Q: The target is a fungal cyclin-dependent kinase regulatory subunit.

Target sequence: MLSDGRESESSYNSGSGKMSEADQKKAKDISDHEEDIMYSARYSDDHHEYRHVNLPREIARWVPQGRLMTEQEWRGLGVKQSPGWYHYMLHGPEPHILLFKRDK

Starting minibinder: GPPNYYEDQEIIQIKRRVKGKTYTAFVNVMGEEALLLIHQPDKPAAELFKSKEEALAAVDEIIEELQ

Backbone model:
């Protein structure tokens, strides 16, 4: 175990199985609703492209509060887009709207 | 299947120069609602409005607040 064990493992909590009940619900919510994710068209300024993505409520509940997600994290929510996009701004009033930016 | 995209999405780009800085605002119309994004290097801002007209009316006020 690393010196900070909370970070390096998803503390695999099950002595009898693979995933916790919470992990199973998250996976099911994403599997059931990823086709409902809505993608904006891209728009750009001189240096960047932008896009936002609107998550159905059943997926949005799993968005971490108060911090930006890594690529692995937002892909894990079912968002499907080409490489290079990053979650760049928090929009707290509507956490289901994810704001992405990509270098041109 | 292909990703779901907003139908009839309209995106309006507005540039303003205020106190020597250039702000780029995008009003992204999504059905009846509109998402206003204002970008500058250090302080991006976003706000959802109930209509295109409300978002357009807010651009200059929000840029002033970013000062």
């Amino acid at each position: 175990m690393l010196s900070d064990g909370r970070e390096s493992e998803s503390s695999y909590n099950s002595g009898s199985g693979k995933m916790s009940e919470a992990d199973q619900k998250k996976a099911k919510d994403i599997s059931d609703h990823e086709e409902d994710i809505m993608y904006s068209a891209r728009y750009s300024d001189d240096h960047h492209e932008y896009r936002h993505v609107n998550l159905p409520r059943e997926i949005a509940r799993w968005v971490p509060q108060g911090r930006l997600m890594t690529e692995q994290e937002w892909r894990g929510l079912g968002v499907k887009q080409s490489p290079g996009w990053y979650h760049y701004m928090l929009h707290g009033p509507e956490p289901h709207i994810l704001l992405f930016k990509r270098d041109k | 299947g292909p990703p779901n995209y907003y139908e009839d999405q309209e995106i309006i780009q507005i540039k303003r120069r205020v106190k020597g800085k250039t702000y780029t605002a995008f009003v992204n119309v999504m059905g009846e609602e509109a998402l206003l994004l204002i970008h500058q290097p250090d302080k991006p801002a976003a706000e959802l409005f109930k209509s295109k007209e409300e978002a357009l009316a807010a651009v200059d006020e929000i840029i002033e607040e970013l000062q």

A: All structures and binding outcomes here are computed predictions, and none has been measured.

Q: The first trial is F26Y, in the binder's second strand, where the phenylalanine rests against the target's Y43, S44, D45 and Y50. Does it weaken predicted binding?

A: Yes, it does, and the complex can no longer be modelled with confidence. The added hydroxyl may not fit among those residues. The starting design remains the reference, the best so far.

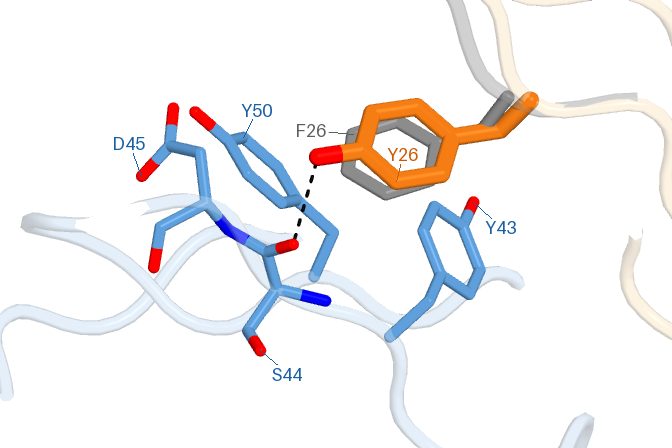
F26Y beside target Y43, S44, D45 and Y50, with the old side chain gray, the new one orange and the target's residues blue. These views use one predicted model apiece and draw its polar contacts as dashes; the text counts only contacts that most of the models share.

Q: Next come N4T and N28R together. Binder loop residue N4 touches target M38 and hydrogen-bonds to the backbones of E35 and Y39, while binder N28, in the second strand, meets target Y43 and H52. What's the verdict?

A: Unfavourable, with much weaker predicted binding and no reliable placement. Arginine may be too long for its site, but either replacement could be responsible.

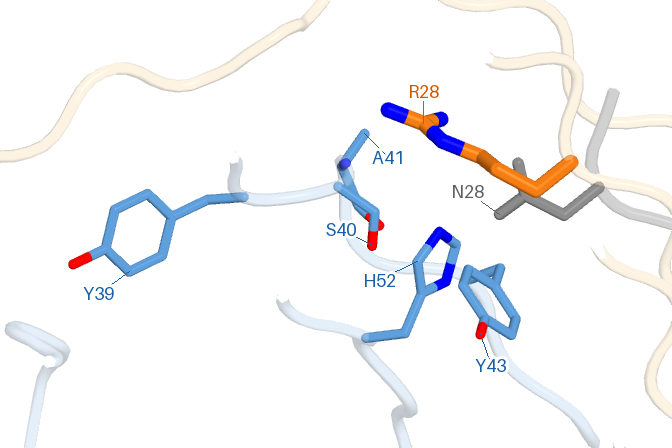
N28R with target Y39, S40, A41, Y43 and H52.

Q: Binder loop residue Q9 lies against target S40 and A41, hydrogen-bonding to the A41 backbone. Assess whether Q9T damages binding.

A: It does; predicted binding suffers badly, and the binder's position becomes uncertain. Threonine is probably too short to reach that backbone.

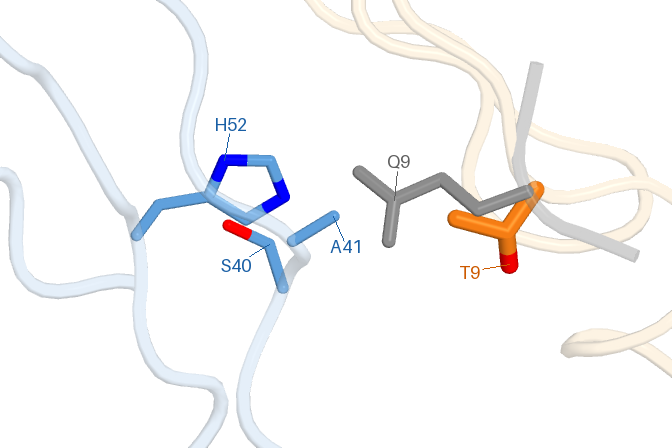
Q9T laid onto the earlier design's pose, with target S40, A41 and H52.

Q: Do Q9M and N28Q, which alter that same backbone-bonding glutamine and the asparagine beside target Y43 and H52, weaken the interaction?

A: Yes, the predicted interaction is far weaker, with no trustworthy pose. Methionine lacks glutamine's polar tip, which could matter, though its effect can't be separated from that of N28Q.

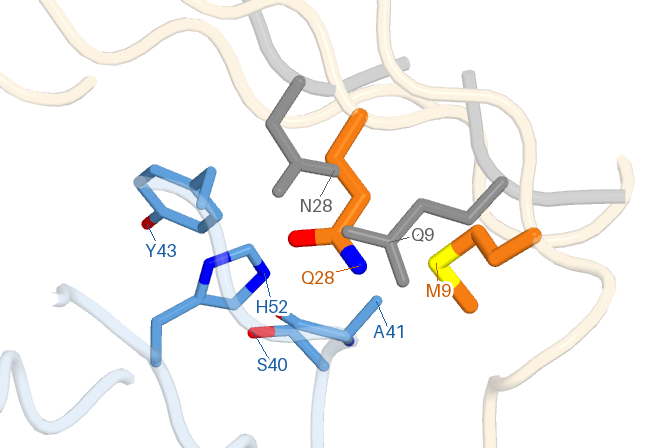
N28Q and Q9M with target S40, A41, Y43 and H52.

Q: Suppose Q9E is introduced at that spot beside target S40 and A41. What happens to binding?

A: Predicted binding increases, and this becomes the reference. Glutamate keeps both contacts and the hydrogen bond to A41, although binder Y6 loses its backbone bond to target Y39. A carboxylate of glutamine's length may accept a backbone hydrogen bond more strongly, but the contacts alone don't explain the gain.

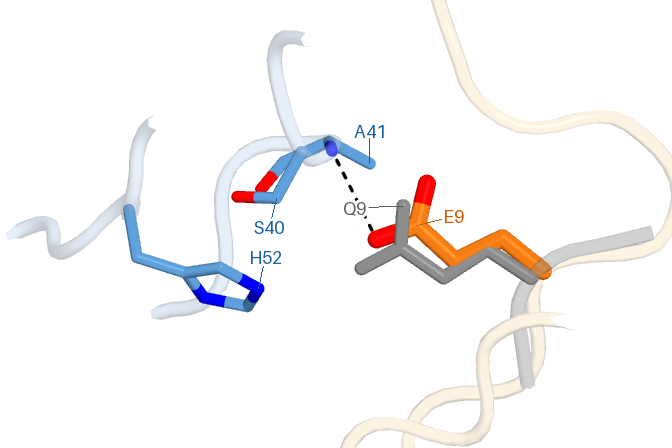
Q9E with target S40, A41 and H52.

Q: Binder loop residue Y6 covers target M38, Y39 and S40 and hydrogen-bonds to N54, and binder N28 now touches only target H52. True or false: the variant with Y6S and N28H binds less tightly than the reference.

A: True, it is predicted to bind far less tightly, and its placement is unreliable. Serine can't cover the surface a tyrosine does, though N28H may contribute too.

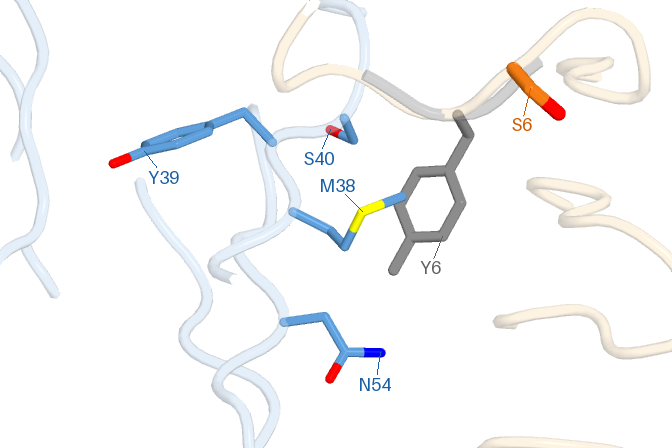
Y6S with target M38, Y39, S40 and N54.

Q: In the binder's first strand, K15 only grazes target D46, while binder F26 sits against target Y43, S44 and Y50. Do K15L and F26K weaken predicted binding?

A: Yes, greatly, and no dependable complex emerges. Losing a ring beside the tyrosines or a positive charge near D46 could each hurt, and this trial can't distinguish them.

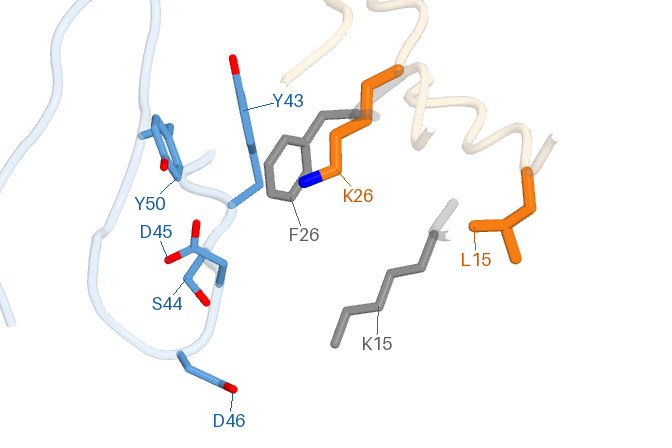
F26K and K15L with target Y43, S44, D45, D46 and Y50.

Q: Binder I11, in the first strand, leans on target Y43. What's the verdict on I11W?

A: Unfavourable, with much weaker predicted binding. Tryptophan still touches Y43, and binder N28 even gains a hydrogen bond to target H52, so the contacts don't account for the drop. The large ring may simply fit less well.

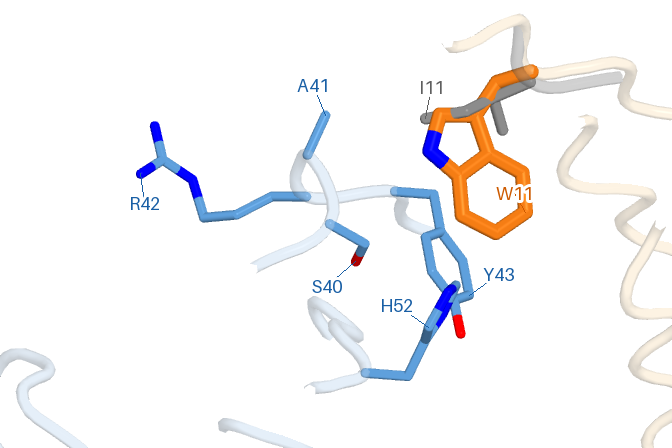
I11W with target S40, A41, R42, Y43 and H52.

Q: Assess whether E9R damages binding, given that the binder's glutamate touches target S40 and A41 and bonds to the A41 backbone.

A: It does; predicted binding suffers severely. The binder shifts, with arginine now against target M89 and hydrogen-bonded to the L90 backbone. Binder Y6 loses its contact with target S40 and its bond to N54. Arginine donates hydrogen bonds rather than accepting them, so it probably can't fill glutamate's role.

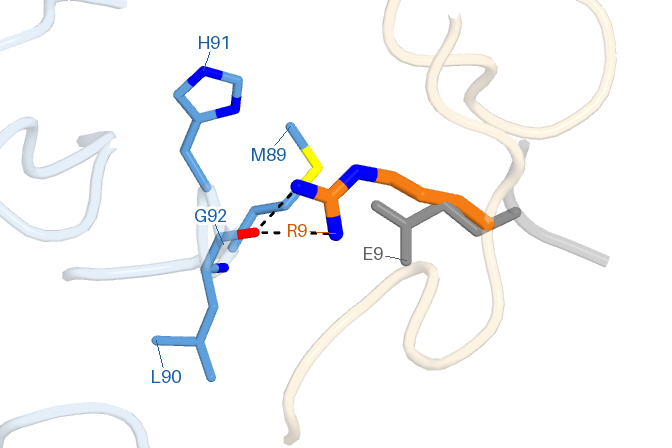
E9R with the old binder laid onto the new pose, showing target M89, L90, H91 and G92.

Q: Binder N4 still touches target M38 and bonds to the backbones of E35 and Y39. Does N4R weaken the interaction?

A: No, the predicted interaction is essentially unaffected, and the reference stays. Arginine keeps the M38 contact and the backbone pairing with Y39, while trading the E35 bond for a salt bridge to target D36. The exchange seems about even.

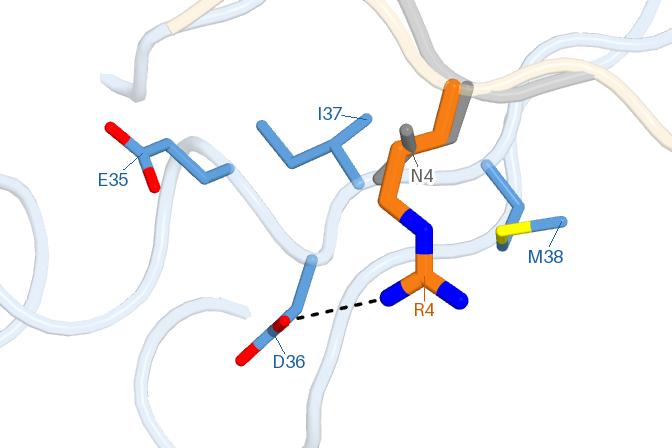
N4R with target E35, D36, I37 and M38.

Q: Suppose I11E replaces the binder's isoleucine next to target Y43. What happens to binding?

A: Predicted binding decreases sharply. Glutamate still meets Y43, and binder N28 regains contact with that ring. A charged group is probably a poor substitute for a hydrophobic one against this aromatic surface.

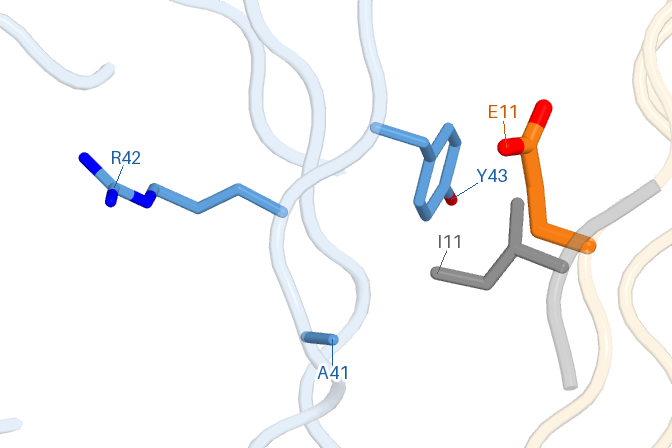
I11E with target A41, R42 and Y43.

Q: Binder M30, in the second strand, contacts target H52. True or false: the M30L variant binds less tightly than the reference.

A: True, it is predicted to bind less tightly. Leucine keeps the H52 contact, and binder K15 gains a salt bridge to target D46, so the contacts offer no explanation. Flexible methionine may follow the histidine ring better than branched leucine.

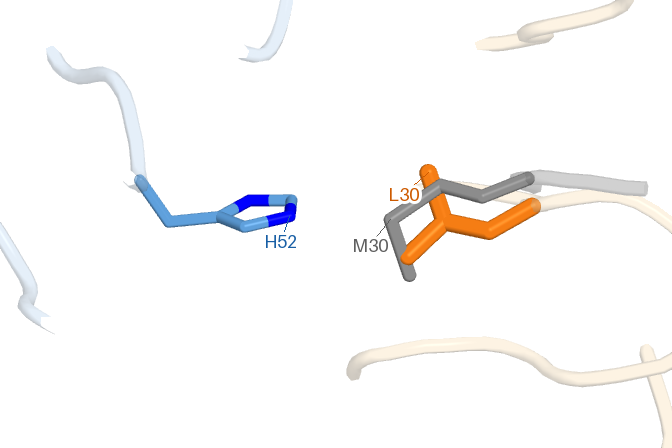
M30L with target H52.

Q: Does Y6P, replacing the binder tyrosine that spans target M38, Y39 and S40 and bonds to N54, weaken predicted binding?

A: Yes, by a wide margin. Proline only brushes M38 and Y39, and the N54 bond is gone. Binder Y5, I11 and N28 pick up target S40, A41 and Y43 respectively, but binder N4 loses target M38 and binder L48 loses target I97. The tyrosine's ring and hydroxyl likely anchor this loop.

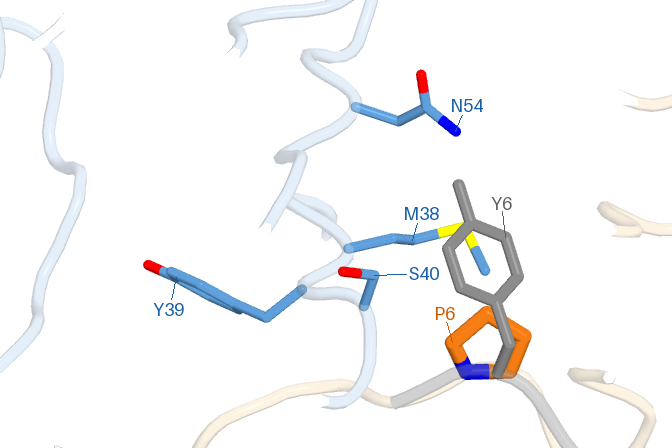
Y6P with target M38, Y39, S40 and N54.

Q: Binder F26 touches target Y43, S44 and Y50, and binder P44, in the fourth strand, touches target M89. What's the verdict on F26H with P44F?

A: Favourable: predicted binding improves, and both carry forward into the new reference. Histidine gives up Y50 but keeps Y43 and S44, adding a hydrogen bond to the S44 backbone. The new phenylalanine reaches target Y88 as well as M89. Binder Q13 also bonds to the target's S44 backbone, binder K15 forms a salt bridge with target D46, and binder T24 meets target D45. A compact polar ring may suit that loop, and a larger hydrophobic group may suit Y88 and M89, but neither replacement can be credited alone.

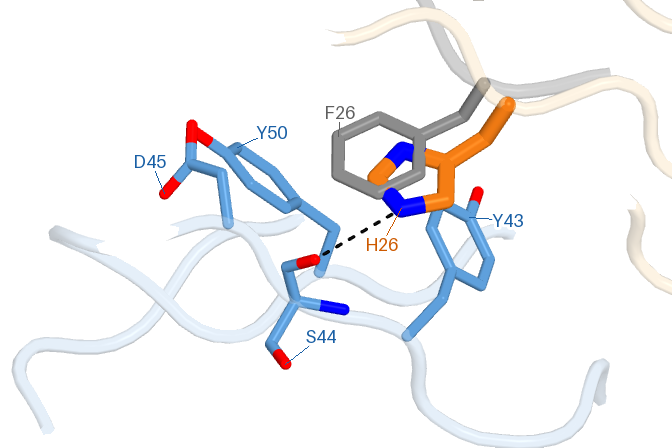
F26H with target Y43, S44, D45 and Y50.

Q: Binder L37, in the third strand, sits against target Y43 and L99. Assess whether L37S damages binding.

A: It doesn't; predicted binding improves, making this the reference. Serine scarcely reaches Y43 and leaves L99, while binder E9 loses its packing against target A41 and binder A46 loses target H91. These losses don't explain the gain, though a smaller residue might relieve crowding.

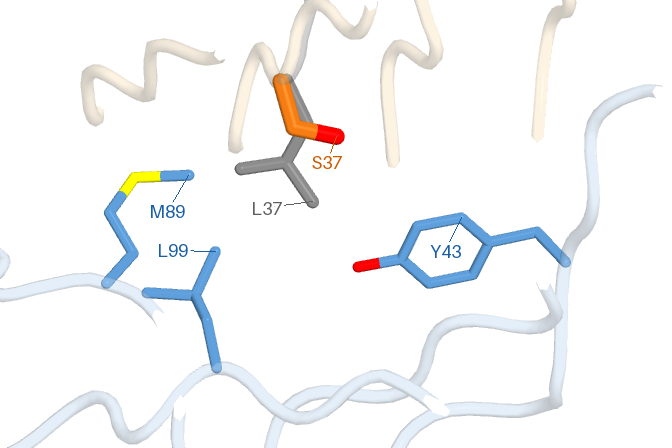
L37S with target Y43, M89 and L99.

Q: Does I11A, which shortens the binder side chain resting on target Y43, weaken the interaction?

A: Yes, the predicted interaction is much weaker, and the binder can't be placed confidently. Alanine is probably too small to cover the ring. Together with the tryptophan and glutamate results, this suggests a need for a medium-sized hydrophobic side chain.

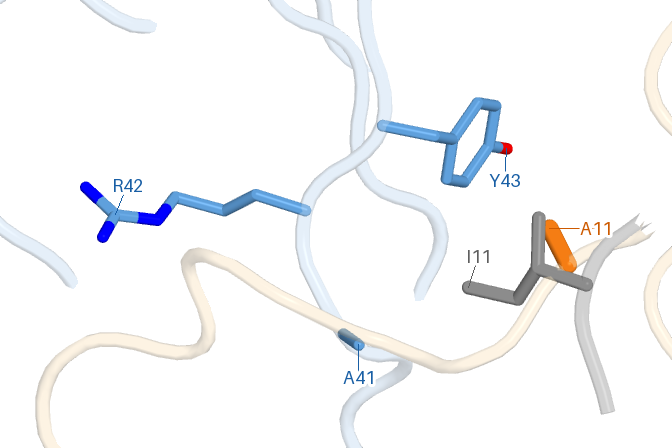
I11A laid onto the earlier design's pose, with target A41, R42 and Y43.

Q: Which design is best overall?

A: The one carrying Q9E, F26H, L37S and P44F. It is predicted to bind far better than the start, with a confidently modelled interface.

Final sequence: GPPNYYEDEEIIQIKRRVKGKTYTAHVNVMGEEALLSIHQPDKFAAELFKSKEEALAAVDEIIEELQ

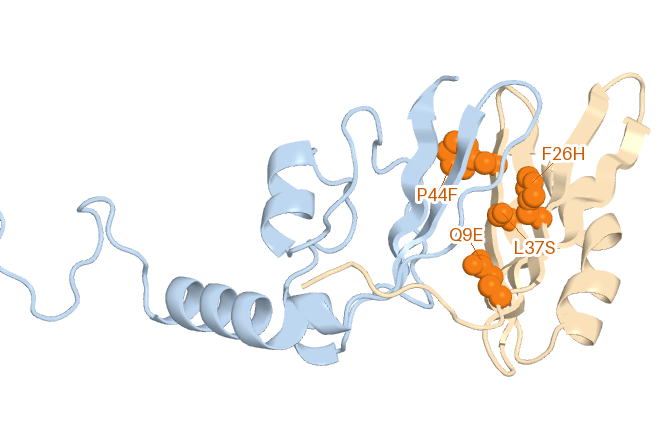
The final complex, with the target pale blue, the binder pale orange and side chains that differ from the start as orange spheres.

Q: What does this target want from a binder?

A: Along the target's loop from M38 to A41, the predictions favour tyrosine at binder position 6 and a hydrogen-bond acceptor with enough reach at 9, glutamate doing best. Binder position 4 accepts asparagine or arginine. They favour isoleucine at binder position 11 against target Y43, and methionine over leucine at 30 against target H52. Asparagine is the cautious choice at binder position 28, although it was only ever replaced alongside another residue.

They also favour histidine at binder position 26, bonding to the target's S44 backbone, paired with phenylalanine at 44 against target Y88 and M89, and a small serine at 37. Binder K15, L35, H39 and L48 contact target D46, H52, Y88 and I97 respectively, but none was tested alone.

The predictions argue against proline at binder position 6, threonine or arginine at 9, tyrosine at 26, and a bulky, tiny or acidic residue at 11. Extra contacts alone are a poor guide, since several variants gain some while their predicted binding falls.